Researcher: An arginine flanked by two aspartates sits at the edge of this site on D,D-heptose 1,7-bisphosphate phosphatase from Clostridium. The binder is a 76-residue miniprotein.

The target sequence: MNKAIFLDRDGVINDFKEYVRTPEDLIIFEEAKEGIKIATEAGYGIFVVTNQGGIEVGTLTEEELEKIHEKLIKEIEPYGEIREIVYCPFYDRNASCRKPNPTMLLELIEKYNINAKESWMIGDRDTDVEAGIKAGCKTGKIGEFCDKANVNGSNLLKVIKKILKYK

The starting binder: MKYKPLNKEQHYKKLKYLEPMFSAELAELARLYNKAASKKNPSERTLQRIDYLGKEYLRALFAYGDIQFVIKQLEQ

Backbone model:
């Protein structure tokens, strides 16, 4: 695999909810499904990298998170394969896995022999853009304009369309 | 990355460490929000910033509430 798109989960793939605690809470955007489809058709491997600090707090177990991610993979499968979902279980800003640290991205890049320079990190927070930059990736920002991102758009589909046209 | 569970005492100490971090973040987000929201005739970029800061505030508020709730459970 030579190129990838790394996606944040909340506010990118699924509706902005601070309380995704069960599979029923996970409401996937229809435009995100189409975005993943056209990215997959363009030859990108799809990965998810998400901060899940509820685990550290104790309001979410890893077992519960696994069930949420099983639903995510299943619902996305008709559109494209999510190759792996990686999460950071800490709210602690000093935790090495937590975005904006590039750790989760760098681990996937090494594991799958990904070309970071041909790959993208997409998120709705500035910390996602920073993690992508630190990992050597290009970046897409959803929502508020980010000067540091290579492309900006109002949702995942619009960002991915700009990625596919990106010089 | 798998989470290694903390025992009750370690969990309590971690949450007591995190609690003031989130309260300070809430105060700063409120300050930034109020600054942006006070602008006369706000631009499209200013409106986007108000919306972003509001969402960031809610995210921090939820995390802070969860931390406080679990701390209180552990103090019983």
């Amino acid at each position: 695999m030579n190129k990838a798109i790394f996606l944040d989960r909340d506010g990118v793939i699924n509706d902005f909810k601070e309380y995704v605690r069960t599979p029923e809470d996970l409401i996937i955007f229809e435009e995100a499904k189409e975005g993943i489809k056209i990215a997959t058709e363009a030859g990108y491997g799809i990965f998810v990298v998400t901060n899940q600090g509820g685990i550290e707090v104790g309001t979410l177990t890893e077992e519960e998170l696994e069930k949420i991610h099983e639903k995510l993979i299943k619902e996305i499968e008709p559109y494209g394969e999510i190759r792996e979902i990686v999460y950071c279980p800490f709210y602690d800003r000093n935790a090495s896995c937590r975005k904006p640290n590039p750790t989760m991205l760098l681990e996937l890049i090494e594991k799958y022999n990904i070309n970071a320079k041909e790959s993208w990190m997409i998120g709705d927070r500035d910390t996602d853009v920073e993690a992508g930059i630190k990992a050597g990736c290009k970046t897409g920002k959803i929502g508020e304009f980010c000067d540091k991102a290579n492309v900006n758009g109002s949702n995942l589909l619009k960002v991915i369309k700009k990625i596919l046209k990106y010089k | 990355m798998k989470y290694k569970p903390l025992n009750k005492e370690q969990h309590y100490k971690k949450l007591k460490y995190l609690e003031p971090m989130f309260s300070a973040e809430l105060a700063e987000l409120a300050r930034l929000y109020n600054k942006a929201a006070s602008k006369k005739n706000p631009s499209e970029r200013t409106l986007q910033r108000i919306d972003y800061l509001g969402k960031e505030y809610l995210r921090a508020l939820f995390a802070y509430g969860d931390i406080q709730f679990v701390i209180k459970q552990l103090e019983q």

Modeller: That arginine is the target's R125, which the binder's second helix faces, while its first helix lies along the target's loop from Y91 to N94. All structures and binding effects here are computed, not measured. Each mutant is compared with the reference, the best binder so far.

Researcher: Binder M21, in the first helix, rests against target R93, while L61, in the second, has no lasting target contact. Should M21Q with L61N be avoided?

Modeller: No, the pair boosts predicted binding and becomes the reference. Q21 still lies against R93 and adds a hydrogen bond to the backbone of target Y91, while N61 stays off the target. An amide may suit the loop's exposed backbone, but either replacement could be responsible.

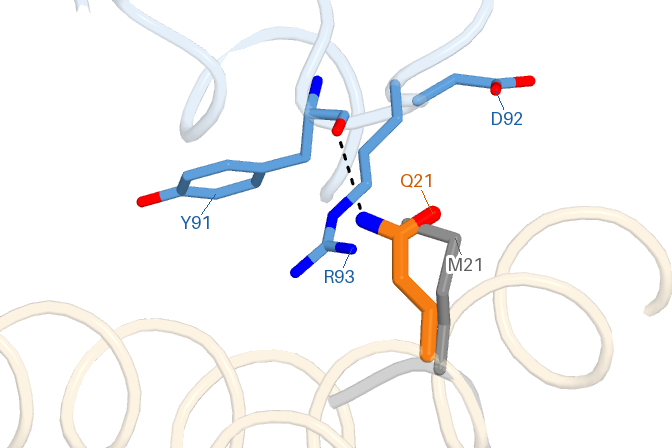
M21Q beside target Y91, D92 and R93, with the old side chain gray, the new one orange and target residues blue. Only one of the repeated predictions is pictured each time, with dashes for its possible hydrogen bonds; some don't hold up in repeat predictions, and the text doesn't count them.

Researcher: Binder F22 touches target Y91. Binder Y52 lies against target R125 and E144 and hydrogen-bonds to the backbone of D126, while binder D66 pairs with target R21 and bonds to T59. Could F22M, Y52N and D66E give a tighter hold?

Modeller: No, the modelled hold stays similar, and the reference stands. M22 and E66 keep the same partners, while N52 leaves R125 and D126 and hydrogen-bonds to E144. That bond may offset the losses.

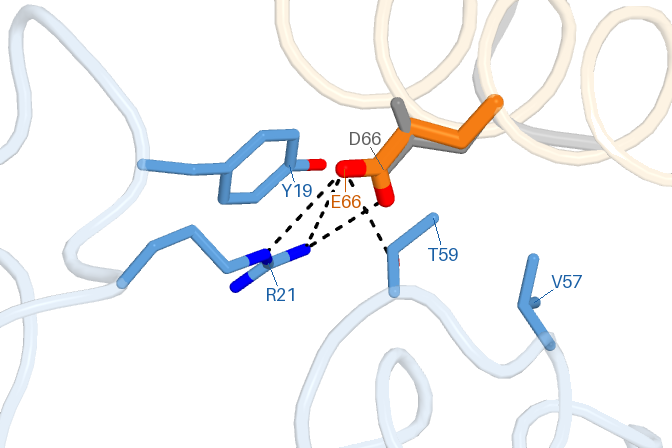
D66E with target Y19, R21, V57 and T59.

Researcher: Binder Y17 hydrogen-bonds to target N94, and Y52 has its contacts with target R125, D126 and E144. Would Y17R with Y52F be a step backward?

Modeller: Yes, predicted binding worsens. R17 finds no stable partner, and F52, lacking the hydroxyl, keeps only E144. The lost hydrogen bonds are a likely cause, though the two effects can't be separated.

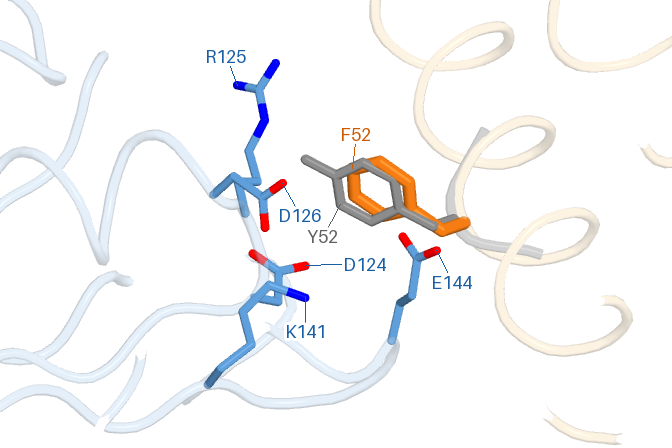
Y52F with target D124, R125, D126, K141 and E144.

Researcher: Binder S23 and A36, in the first helix, make no regular target contact, and F62, in the second, leans on target Y19. Should S23E, A36L and F62L be avoided?

Modeller: No, together they raise predicted binding, and all are carried forward. L62 touches target E18, and its backbone hydrogen-bonds to Y19. E23 and L36 remain off the target. Elsewhere, binder Y17 and Q21 reach target D92, and binder R49 forms a salt bridge with D126. The helices may sit better, but no single replacement can be credited.

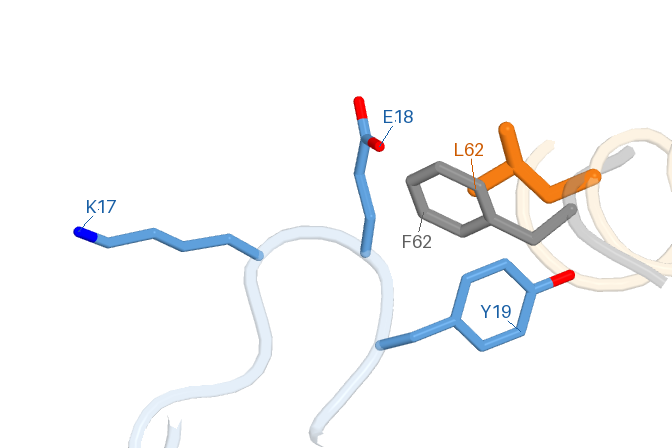
F62L with target K17, E18 and Y19.

Researcher: The binder's own E56, in the second helix, forms a salt bridge with target R125. Could E56D tighten the hold?

Modeller: No, the predicted hold is far looser. D56 keeps the bridge, but binder R45 and Q48 lose target F145, and binder R49 switches from D126 to E144. Aspartate is one carbon shorter, so reaching R125 probably pulls the helix out of position.

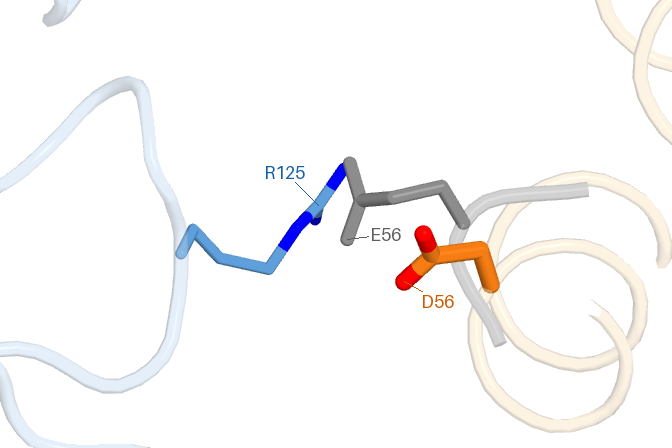
E56D with target R125.

Researcher: Binder M1, at the start of the chain, only grazes target E62 and Y87. Would M1Q set the binder back?

Modeller: No, in the predictions it's more like standing still, so M1 stays. Q1 settles against target C97, apparently trading one minor contact for another.

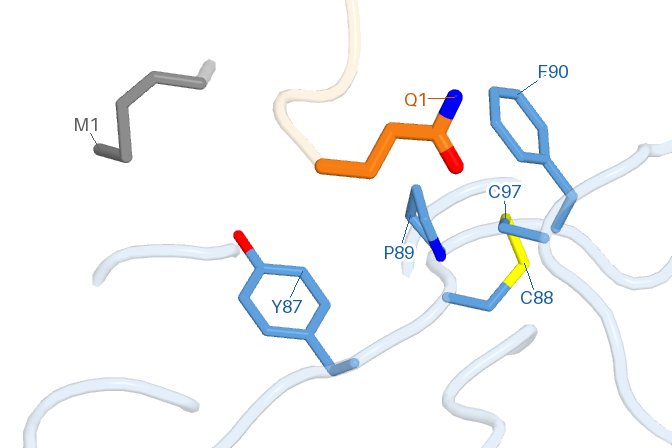
M1Q, with the old binder laid onto the new pose, near target Y87, C88, P89, F90 and C97.

Researcher: Neither binder E9, in the first helix, nor G65, in the second, holds a target contact. Should E9K with G65R be avoided?

Modeller: Not necessarily; the pair is predicted to be neutral and isn't kept. Neither new side chain engages the target, so the added positive charge seems to have nothing to pair with.

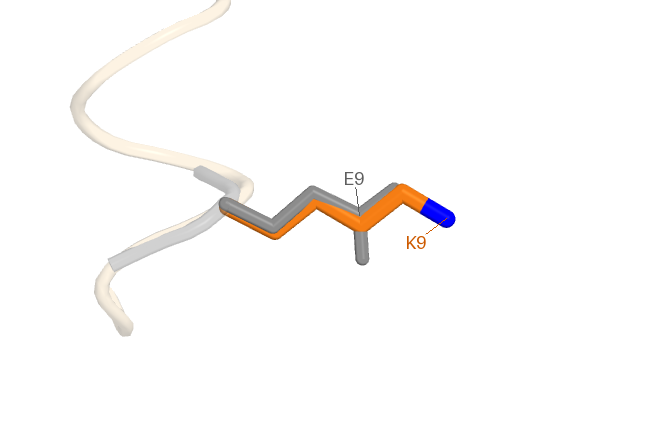
E9K, with no target residue close enough to be drawn.

Researcher: Binder R49 has its salt bridge to target D126, and binder I67 sits against target V57. Could R49M with I67M improve the grip?

Modeller: No, the computed grip is looser. M67 still meets V57, but the uncharged M49 only brushes D126, and binder Y17, L18 and A63 lose contacts too. The missing salt bridge is a plausible cause, though I67M may contribute.

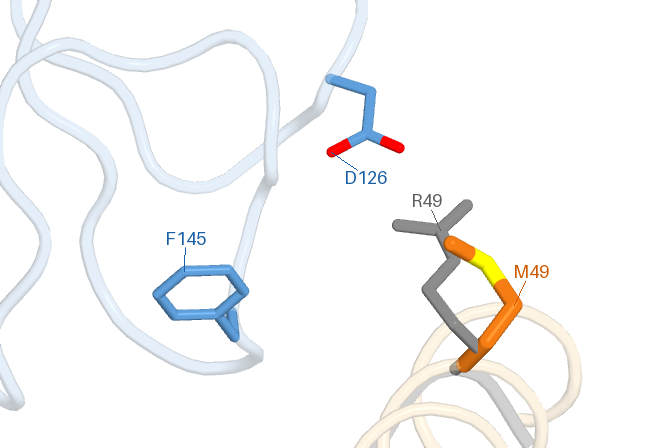
R49M with target D126 and F145.

Researcher: Binder H11 hydrogen-bonds to the backbone of target V57, and binder L18 nestles against target E56, Y91 and D92. Binder E56 pairs with target R125. Would H11L, L18R and E56Q be a step backward?

Modeller: Yes, predicted binding worsens sharply. The mutant has no reliable modelled placement, so its contacts can't be read. Removing a hydrogen-bonding ring, charging a packed position and neutralizing an acid could each do harm.

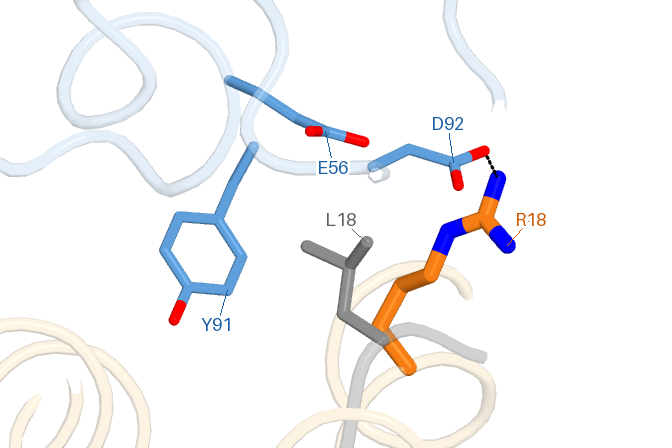
L18R with target E56, Y91 and D92.

Researcher: Binder K2, in the opening loop, just skims target E62. Should K2R be avoided?

Modeller: Not necessarily; it's neutral in the predictions, and K2 stays. R2 lies against target Y87 and hydrogen-bonds to its backbone, while its own backbone bonds to E62. The added contacts don't explain the flat result.

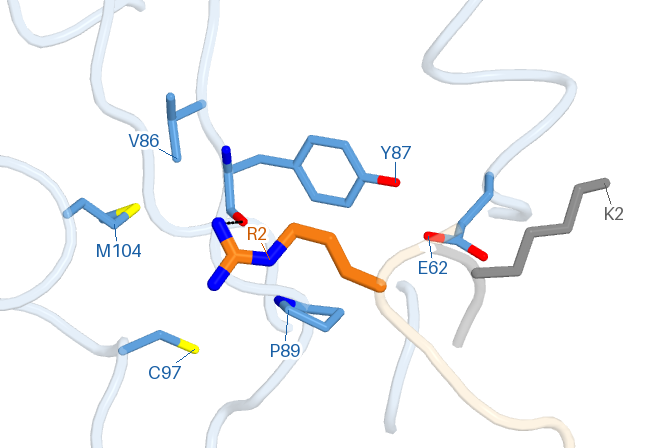
K2R, with the old binder laid onto the new pose, near target E62, V86, Y87, P89, C97 and M104.

Researcher: Besides that light touch from K2, binder Y52 spans target R125, D126 and E144, and binder E56 bridges to R125. Could K2A, Y52E and E56T give a tighter hold?

Modeller: No, a much looser one is predicted. A2 leaves the target, and T56 scarcely reaches R125. E52 pairs with target K141 but also sits close to the negative D126. Repulsion and the lost R125 bridge probably both cost something, though neither is isolated.

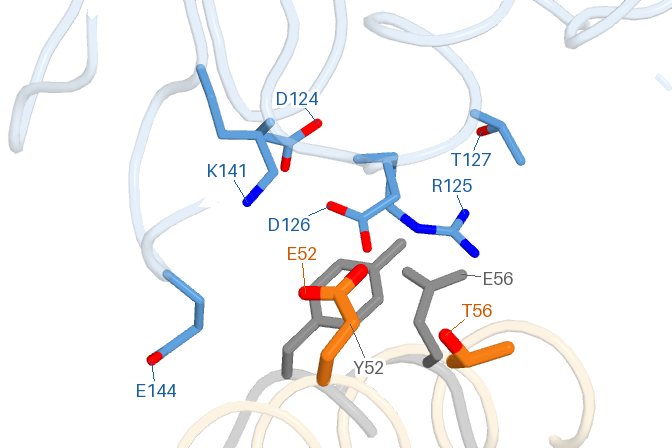
Y52E and E56T with target D124, R125, D126, T127, K141 and E144.

Researcher: Binder Q48 touches target E144 and hydrogen-bonds to the backbone of F145. Binder K55 forms a salt bridge with E144, and V70 grazes target V57 and T59. Would Q48F, K55D and V70K be a setback?

Modeller: Yes, predicted binding falls steeply. K70 gains a hydrogen bond to the backbone of target G58, but F48 hardly meets E144, and D55 only brushes target K17. Binder R49 and Y52 also lose their bonds to D126. This acidic patch likely needs the hydrogen-bond donors and positive charge that were removed.

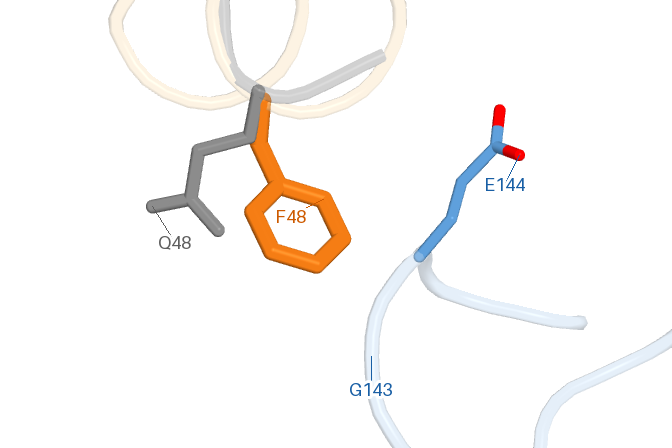
Q48F, with the old binder laid onto the new pose, near target G143 and E144.

Researcher: Binder P20 lies within the first helix, without a lasting target contact. Should P20A be avoided?

Modeller: No, it boosts predicted binding, and this mutant becomes the reference. A20 stays off the target too. Binder Q21 regains its bond to the backbone of target Y91, while Y17 and Q21 lose target D92 and binder E25 loses its bridge to R93. Those shifts don't clearly explain the gain. Alanine restores the backbone hydrogen-bond donor that proline lacks, which may steady the helix.

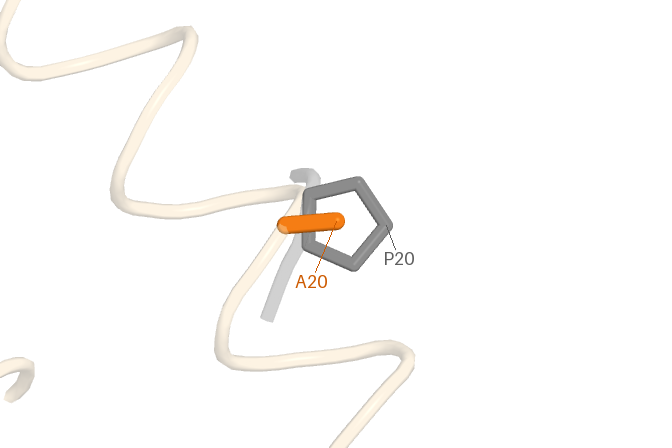
P20A, with no target residue close enough to be drawn.

Researcher: Binder M1 now touches target C97, and its backbone hydrogen-bonds to Y87. Could M1N strengthen the hold?

Modeller: No, the predicted hold stays similar, and M1 remains. N1 keeps only C97, and binder D66 loses its packing on target Y19 and its bridge to R21. As with glutamine, the first position seems tolerant.

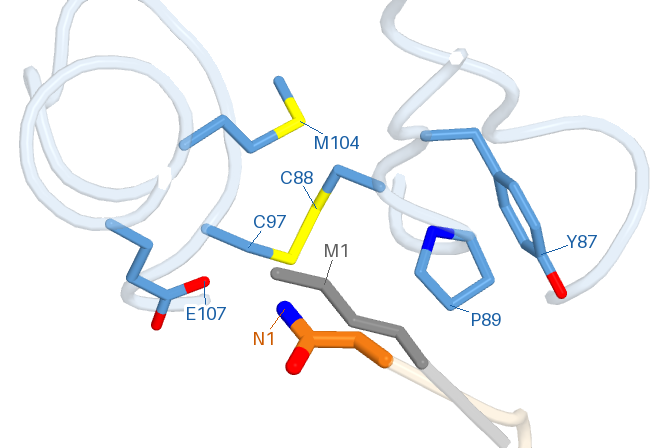
M1N with target Y87, C88, P89, C97, M104 and E107.

Researcher: Binder Q21 rests on target R93 and hydrogen-bonds to the backbones of Y91 and R93. Would the reversal Q21M be a step backward?

Modeller: No, predicted binding roughly stands still, so Q21 stays. M21 lies along target Y91, D92 and R93, and that packing may replace the hydrogen bonds. This also cautions against crediting the earlier gain to M21Q rather than L61N.

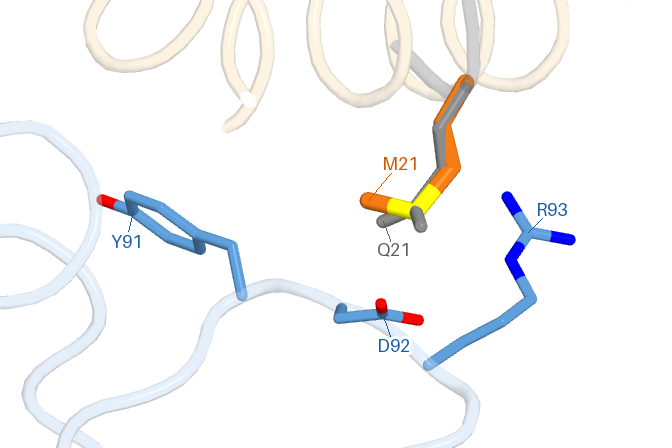
Q21M with target Y91, D92 and R93.

Researcher: Which binder comes out best overall?

Modeller: The one carrying P20A, M21Q, S23E, A36L, L61N and F62L. It is predicted to bind far better than the start, with a confidently modelled interface.

Its sequence: MKYKPLNKEQHYKKLKYLEAQFEAELAELARLYNKLASKKNPSERTLQRIDYLGKEYLRANLAYGDIQFVIKQLEQ

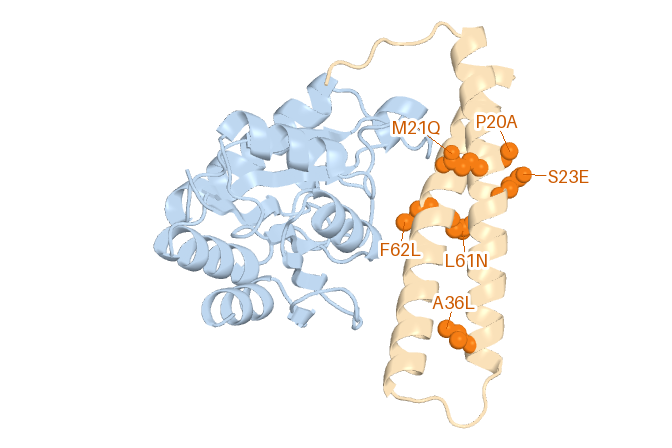
The whole final complex, with the target pale blue, the binder pale orange and side chains that differ from the start as orange spheres.

Researcher: What does this target want from a binder?

Modeller: The predictions favor a second helix that matches the charges around target R125. The clearest case is glutamate at binder position 56, where even aspartate fares badly. Less directly, they favor R49 for target D126, K55 for E144, Q48 for the F145 backbone, and tyrosine at 52, though asparagine passes in one combination. Binder R59 and D66 add bridges to target D124 and R21.

Along the first helix, the favored design keeps hydrogen bonds from H11 and Y17, with hydrophobic L18 and F22 against target Y91. Position 21 accepts glutamine or methionine, position 20 prefers alanine to proline, and the first two residues look tolerant. The predictions argue against shortening or neutralizing binder E56, putting acids at 52 or 55, and stripping polar partners from target D126 and E144, though most of those warnings rest on combined replacements.